Reading a nanobody interface with a transcriptional regulator

The starting design is a 121-residue nanobody that sits against a helical surface of its target, a transcriptional regulator.

Target sequence: MLWYEIISEEERKTYIKRIEFHLRNWKNYKAAVLNLERRMEKEQKNGLAVKERNAEYRIDAEKRLYQFLLDSMETAVSELDELERKLVECRYIHNWSMGKCAMEIGYSEKTLFLMKKSLLDKLLVSLAAITNI

Starting nanobody: QVQLVESGGALVQPGGSLRLSCAASGFSLSTGYSRWYRQAPGKEREWVAGIGGSVGYTSYEDSVKGRFTISRDDARNTVYLQMNSLKPEDTAVYYCAKLVLLDDGYLIDYWGQGTQVTVSS

Folding the sequences together gives this model.
């Protein structure tokens, strides 16, 4: 039995909202990693006191968190079929309405809603590790 | 030009070793999640191994654990698959893959053309 089949409907809704939040912020997480990498290079070039070393540790820890989120999403989405990936792209990354997503993909809204439900069930399993971050 | 190129496939005897390479151009393999897949004749493509994150955490399909090692060389922008104790059932075309979110919001899964590994006596 999959873990999400034994949780309450309220818990399930909360985890799905968290997954959707992460998907919508995928580009922001990429930008965050790049910015943290630039900050790390500055700290390392300065080569300064113990206080600067604590800054390096904090930058690295924050970067690792974003990288874990990115790796998790890349892994999970890489296992989806082409249409499911297109739905992620349209609905979450472009943030289009379901109506616009249906029009652009070439399906009815009803069909796309069912695909979205199935997609999120798959993501509850594959993104379980980030449902409470 | 964005691409992944696998190399290193060969004919080897059972028990032998082989190292596959996956070199990327046009994007970085130092972040995100890079994967190796394989496809034997008449079978579905199956996941073999993955490497992700800046620390390079690794994961493996059960049948290759302890025999295969995935690694990454950030300076060469290349992912490797070291295959030891090869068995006839490891015979397949091996592919590397990377899912990339482009700046314009498109998700693209890049695949190499594959490299043939044949384990036969």
């Amino acid at each position: 039995m999959l873990w999400y089949e034994i949780i309450s409907e309220e818990e399930r809704k909360t985890y799905i909202k968290r997954i959707e939040f992460h998907l919508r912020n995928w580009k922001n997480y990429k930008a965050a990693v790049l910015n943290l990498e630039r900050r790390m290079e500055k700290e390392q070039k300065n080569g300064l006191a113990v206080k600067e070393r604590n800054a390096e540790y904090r930058i690295d820890a924050e970067k690792r968190l974003y990288q874990f989120l990115l790796d998790s999403m890349e892994t999970a989405v890489s296992e989806l079929d082409e249409l499911e990936r297109k739905l992620v792209e349209c609905r979450y990354i472009h943030n289009w309405s379901m109506g616009k997503c249906a029009m652009e993909i070439g399906y009815s809204e009803k069909t796309l809603f069912l695909m979205k439900k199935s997609l999120l069930d798959k993501l509850l399993v594959s993104l379980a590790a980030i449902t409470n971050i | 030009q964005v691409q992944l190129v696998e190399s290193g496939g060969a004919l080897v005897q059972p028990g032998g070793s082989l190292r596959l390479s996956c070199a990327a151009s046009g994007f970085s393999l130092s972040t995100g999640y890079s994967r190796w897949y394989r496809q034997a004749p008449g079978k579905e493509r199956e996941w073999v191994a993955g490497i992700g994150g800046s620390v390079g955490y690794t994961s493996y399909e059960d049948s290759v654990k302890g025999r295969f090692t995935i690694s990454r060389d950030d300076a060469r922008n290349t992912v490797y698959l070291q295959m030891n104790s090869l068995k006839p059932e490891d015979t397949a075309v091996y592919y590397c893959a990377k899912l990339v979110l482009l700046d314009d919001g498109y998700l693209i899964d890049y695949w190499g053309q594959g490299t043939q590994v044949t384990v036969s006596s």

All structures and outcomes here are computed, not measured, and each change in binding reflects how a structure prediction model rates that variant's interface. Residues are numbered sequentially along each chain, without an antibody numbering scheme.

The binder's CDR3 loop lays Leu99, Leu101 and Leu107 across a patch that includes target Trp26, Val77 and Ile93. On either side, binder Lys98 and Asp109 form salt bridges with target Glu74 and Arg85, respectively. CDR1 and CDR2 meet the target around its Asp71. Each trial makes one substitution in the baseline, the best binder so far.

1. Binder Leu99 rests against target Glu74, Val77 and Ser78. What does L99Y do by putting a phenol ring there? Prediction: The modelled interaction gets much weaker. No reliable pose emerges, so the cause is an inference: tyrosine may be too bulky and too polar at its tip for this space.

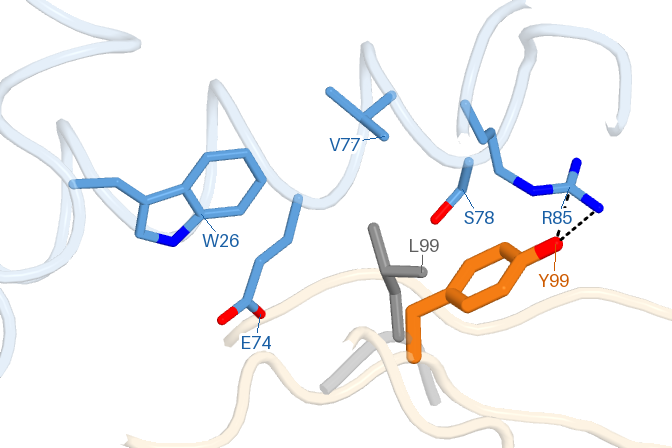
L99Y is shown with the old side chain in gray, the new one in orange, and target residues including Glu74, Val77 and Ser78 in blue. Here and below, any dashes link polar atoms that lie close in one sampled model; the description keeps to bonds found in a majority of the models.

2. Binder Leu107 touches target Trp26, Glu89 and Ile93, and its backbone hydrogen bonds to that glutamate. How does a positive charge, L107K, fare? Prediction: Predicted affinity is far lower, and the binder's placement becomes uncertain. Even with an acid nearby, lysine probably pays heavily for shedding water in a largely nonpolar site.

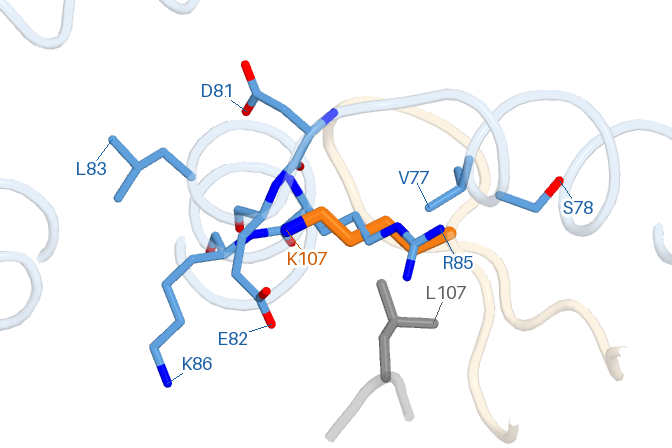
L107K is overlaid on the baseline pose, near target Val77, Ser78 and Arg85.

3. What if L99A trims the binder leucine lying on target Glu74, Val77 and Ser78 to a methyl group? Prediction: This is predicted to destabilize the complex severely. There are no dependable new contacts to read, but alanine is likely too short to cover the same surface.

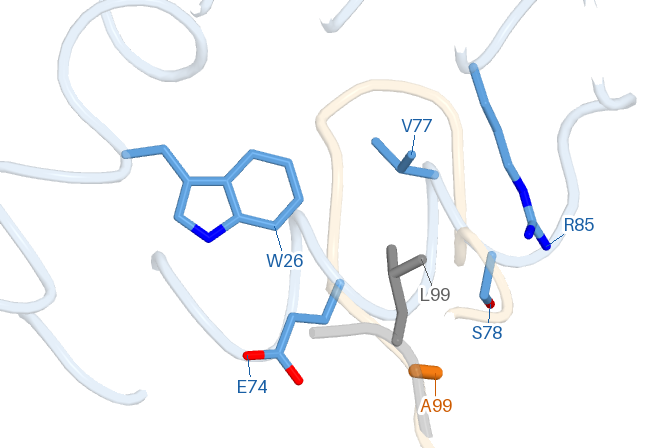
L99A is superimposed on the baseline pose beside target Glu74, Val77 and Ser78.

4. Does L99F, an aromatic ring with no hydroxyl, suit the leucine's place against target Glu74, Val77 and Ser78? Prediction: Predicted affinity is lower, though the drop is smaller than with tyrosine or alanine. The pose is again uncertain. Phenylalanine plausibly keeps some of the hydrophobic benefit while fitting less well than a branched chain.

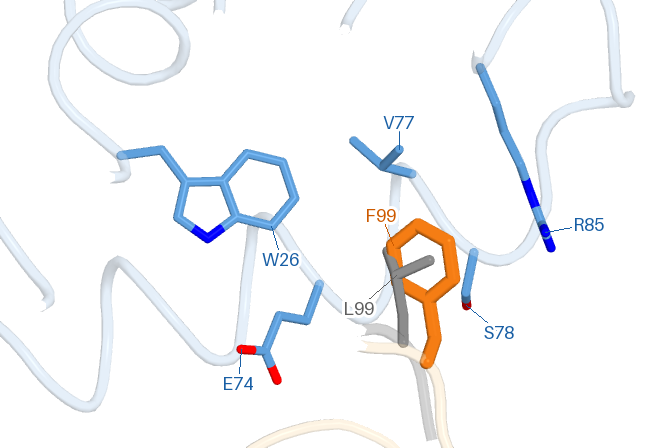
L99F appears with target Glu74, Val77 and Ser78.

5. Binder Leu107 uses both side chain and backbone to engage target Trp26, Glu89 and Ile93. What follows from L107P? Prediction: The substitution is predicted to be highly damaging, leaving no well-defined pose. Proline restricts the backbone, lacks an amide hydrogen and has little reach, so it could disturb both the packing and the hydrogen bond to target Glu89.

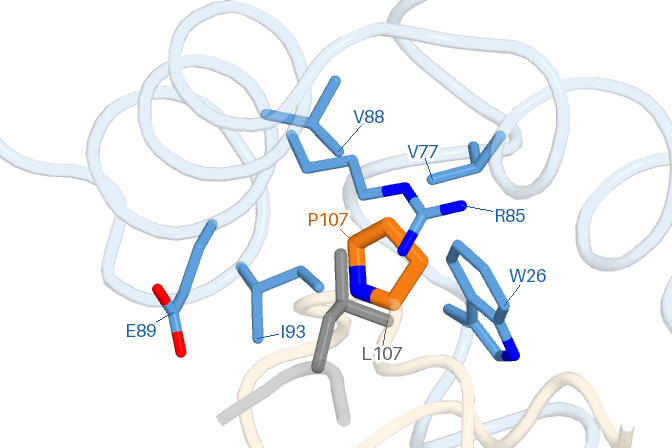
L107P is laid onto the baseline pose among target Trp26, Glu89 and Ile93.

6. L107W offers target Trp26, Glu89 and Ile93 a larger hydrophobic surface than the leucine they normally touch. How does the complex respond? Prediction: The modelled interaction weakens sharply. The binder cannot be placed with confidence, perhaps because the rigid indole does not fit where leucine does.

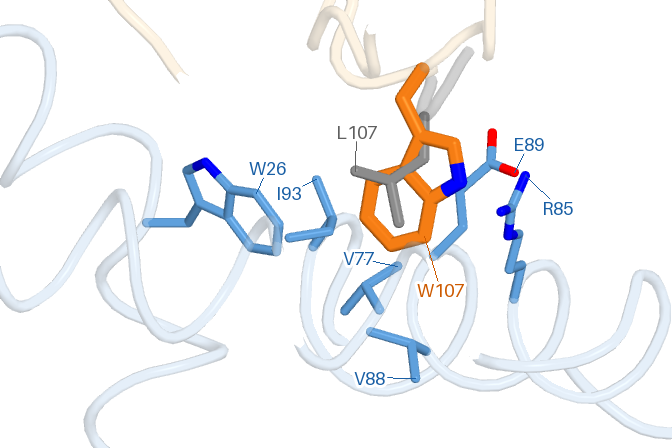
L107W is drawn with target Trp26, Val88, Glu89 and Ile93.

7. Binder Leu101 nestles among target Trp26, Lys27, Lys30 and Ile93, with a backbone hydrogen bond to Lys30. What happens with L101W? Prediction: Predicted affinity falls a long way, and no trustworthy pose remains. The target's ring and the hydrocarbon stems of its lysines may form a recess too small for tryptophan.

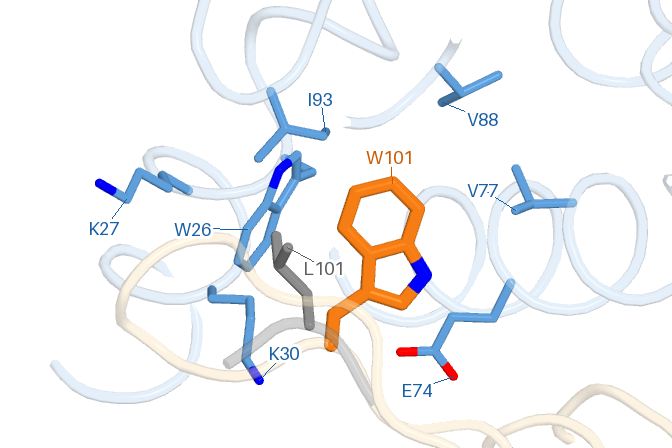
L101W is seen alongside target Trp26, Lys27, Lys30 and Ile93.

8. Two of binder Leu101's partners, target Lys27 and Lys30, are positively charged. What comes of presenting an acid through L101D? Prediction: It is predicted to destabilize the complex greatly. The resulting geometry is unclear, but any charge attraction seems unable to replace leucine's nonpolar contact with target Trp26 and Ile93.

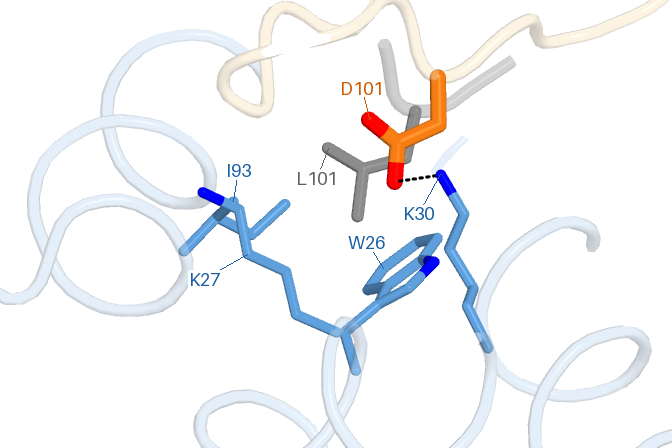
Target Trp26, Lys27, Lys30 and Ile93 accompany L101D in this view.

9. In CDR1, binder Gly32 makes a backbone hydrogen bond to target Asp71. What is the effect of adding a polar side chain with G32Q? Prediction: The modelled interaction becomes far weaker, without a settled pose. Glycine may allow a close approach or a backbone shape that glutamine cannot match.

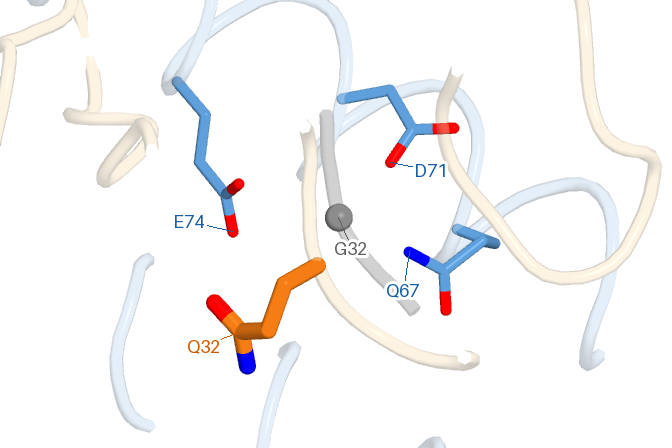
G32Q is overlaid on the baseline pose with target Gln67, Asp71 and Glu74.

10. How does L107M fare, exchanging the branched side chain on target Trp26, Glu89 and Ile93 for an unbranched one? Prediction: It is predicted to be tolerated, with essentially no change, and the baseline keeps leucine. Methionine retains the backbone bond to target Glu89 and touches target Trp26, Val77, Arg85, Val88 and Glu89, though no longer Ile93. A flexible, nonpolar chain of about leucine's size appears to be what fits.

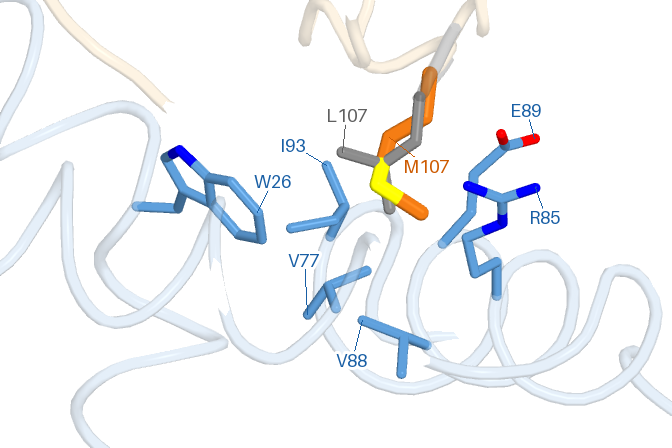
L107M is shown among target Trp26, Val77, Arg85, Val88 and Glu89.

11. Binder Leu99 contacts the acidic target Glu74 as well as Val77 and Ser78. What does a basic residue, L99R, bring? Prediction: Predicted affinity is much lower. No convincing pose supports a new salt bridge, and a long, charged side chain is probably a poor cover for the target's valine.

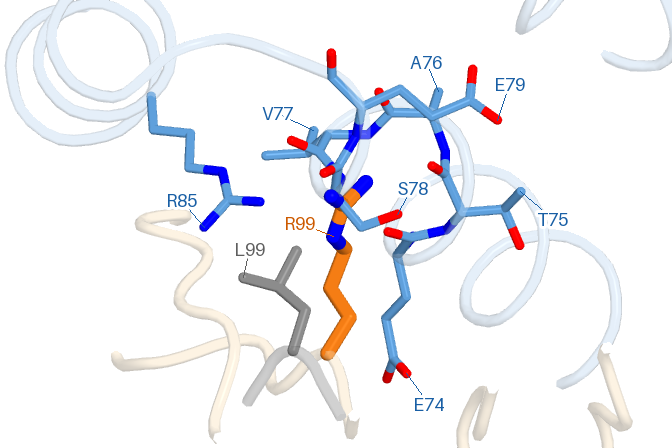
L99R is placed on the baseline pose near target Glu74, Val77, Ser78 and Glu79.

12. L99G removes the side chain that meets target Glu74, Val77 and Ser78 and frees the backbone. Where does that lead? Prediction: The substitution is predicted to be very damaging, and the binding geometry is left in doubt. As with alanine, lost packing is the likely cause, possibly compounded by a looser loop.

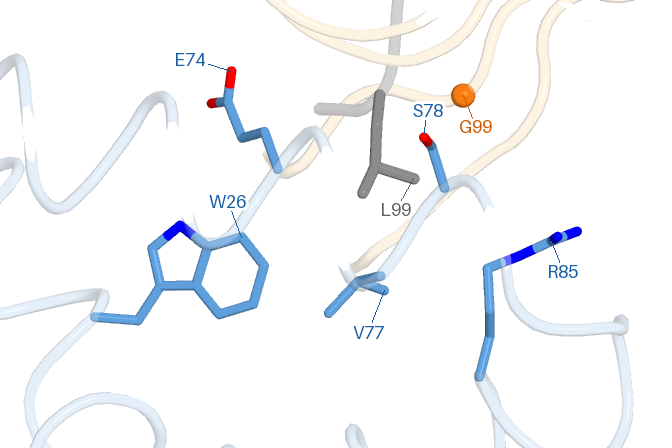
L99G is pictured next to target Glu74, Val77 and Ser78.

13. In CDR2, binder Tyr57 leans on target Asp71. What does Y57R do by trading the ring for a positive charge? Prediction: Predicted affinity is higher, and Y57R joins the baseline. Arg57 holds no persistent contact with the target, so contacts do not explain the gain. Longer-range attraction to this acidic stretch is one possibility.

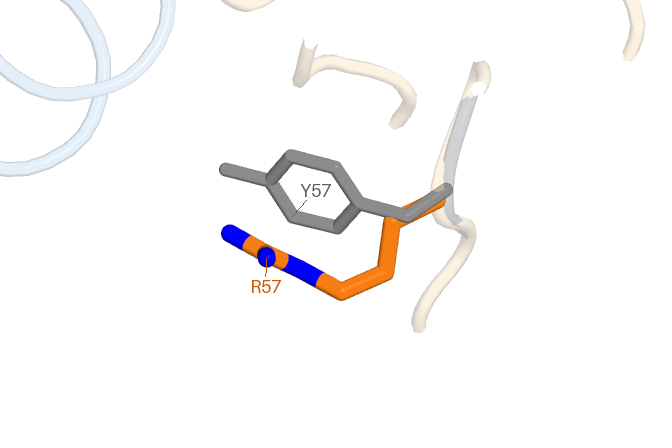
Y57R is shown with the previous binder laid onto the new pose and no target residue near enough to draw.

14. Binder Gly32 reaches target Asp71 through its backbone. How does a nonpolar side chain, G32L, fare there? Prediction: It is predicted to destabilize the complex strongly, and no clear pose results. Since leucine and glutamine behave alike, the likely issue is room or backbone shape more than polarity.

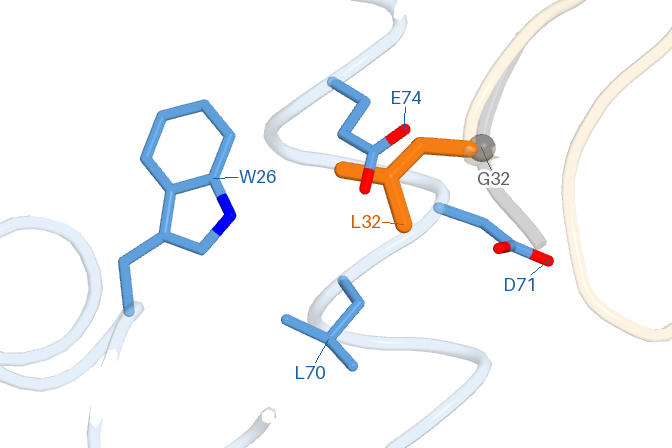
G32L is superimposed on the baseline pose by target Leu70, Asp71 and Glu74.

15. Binder Asp104, in CDR3, only grazes target His94. Does D104H make a difference? Prediction: The modelled interaction gets weaker, so aspartate stays. The new histidine brushes the same target residue just as lightly, and the contacts offer no explanation, although the lost negative charge might matter.

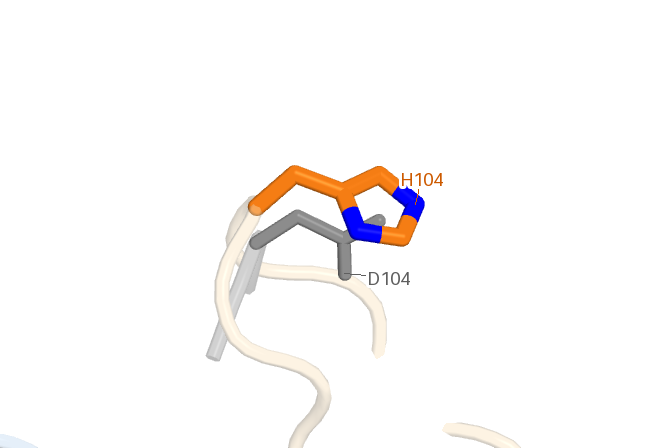
D104H is shown with no target residue within drawing distance.

16. Binder Gly52, in CDR2, has no lasting contact with the target. What happens when G52I gives it a branched, nonpolar side chain? Prediction: This is predicted to stabilize the complex greatly, and it is carried forward with Y57R. Ile52 lightly touches target Asp71 and Thr75. Elsewhere, binder Leu107 gains packing against target Val88 and binder Asp109 against target Arg85, while binder Gly53 loses its backbone bond to target Asp71. Isoleucine may fill a gap or shape the loop so that the whole binder seats better.

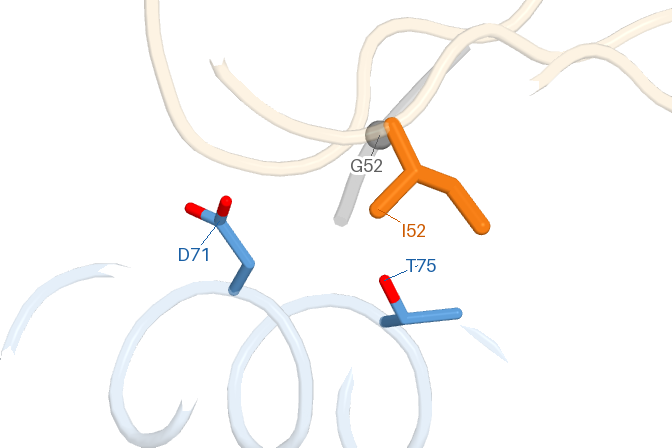
G52I appears with target Asp71 and Thr75.

17. Binder Leu102 makes only glancing contact with target Lys30. What follows from the smaller, more polar side chain of L102T? Prediction: The modelled interaction gets stronger, and L102T enters the baseline. Thr102 has no consistent target partner, but binder Gly105 regains the backbone hydrogen bond to target His94 seen in the starting design. The benefit may be indirect, through the conformation of CDR3.

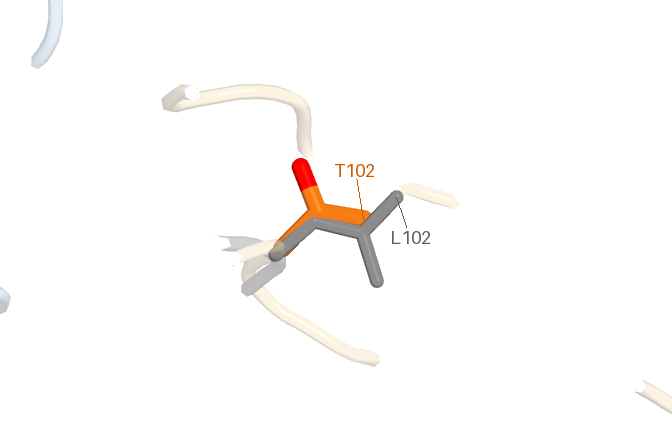
L102T is pictured with no target residue close enough to include.

18. In the current baseline, binder Ile52 lies against target Asp71. What does I52D do? Prediction: Predicted affinity is far lower, so isoleucine stays. Asp52 puts a negative charge beside target Asp71, and binder Tyr33 loses its contact with target Ser78. Repulsion, together with the loss of nonpolar bulk, is the likely reason.

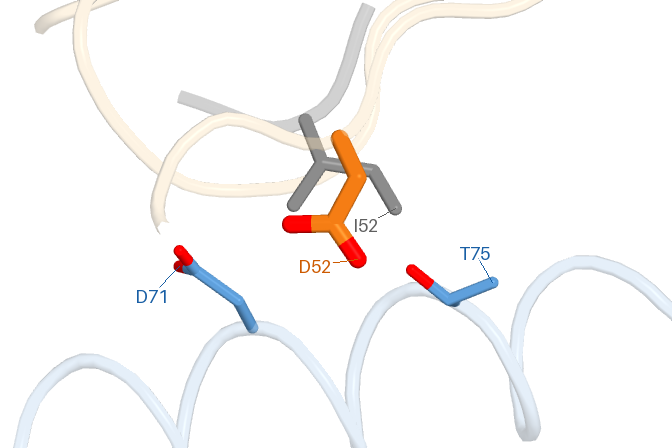
I52D is drawn with target Asp71 and Thr75.

The best design of the series carries G52I + Y57R + L102T. Its predicted affinity is far higher than that of the starting design, and its interface is modelled with confidence.

Final nanobody: QVQLVESGGALVQPGGSLRLSCAASGFSLSTGYSRWYRQAPGKEREWVAGIIGSVGRTSYEDSVKGRFTISRDDARNTVYLQMNSLKPEDTAVYYCAKLVLTDDGYLIDYWGQGTQVTVSS

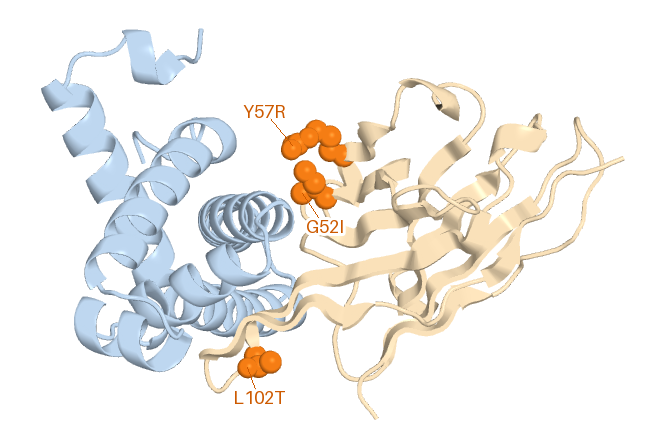
The whole final complex shows the target in pale blue, the binder in pale orange, and the side chains of G52I + Y57R + L102T as orange spheres.

For this target, the predictions favor medium-sized nonpolar side chains at binder positions 99, 101 and 107, covering the patch around target Trp26, Val77, Val88 and Ile93. Leucine suits all three, and methionine does about as well at 107. Around that core, the best design keeps salt bridges from binder Lys98 and Asp109 to target Glu74 and Arg85, plus backbone hydrogen bonds from CDR1 and CDR3, though no trial isolates their contributions.

Near target Asp71, the predictions favor glycine at binder position 32 and isoleucine at 52. At the margins they prefer binder Arg57, Thr102 and Asp104, despite little or no direct contact. They argue against aromatic rings or the charges tried at the three core leucines, very small residues at 99, proline at 107, bulk at 32, and an acid at 52 facing the target's own aspartate.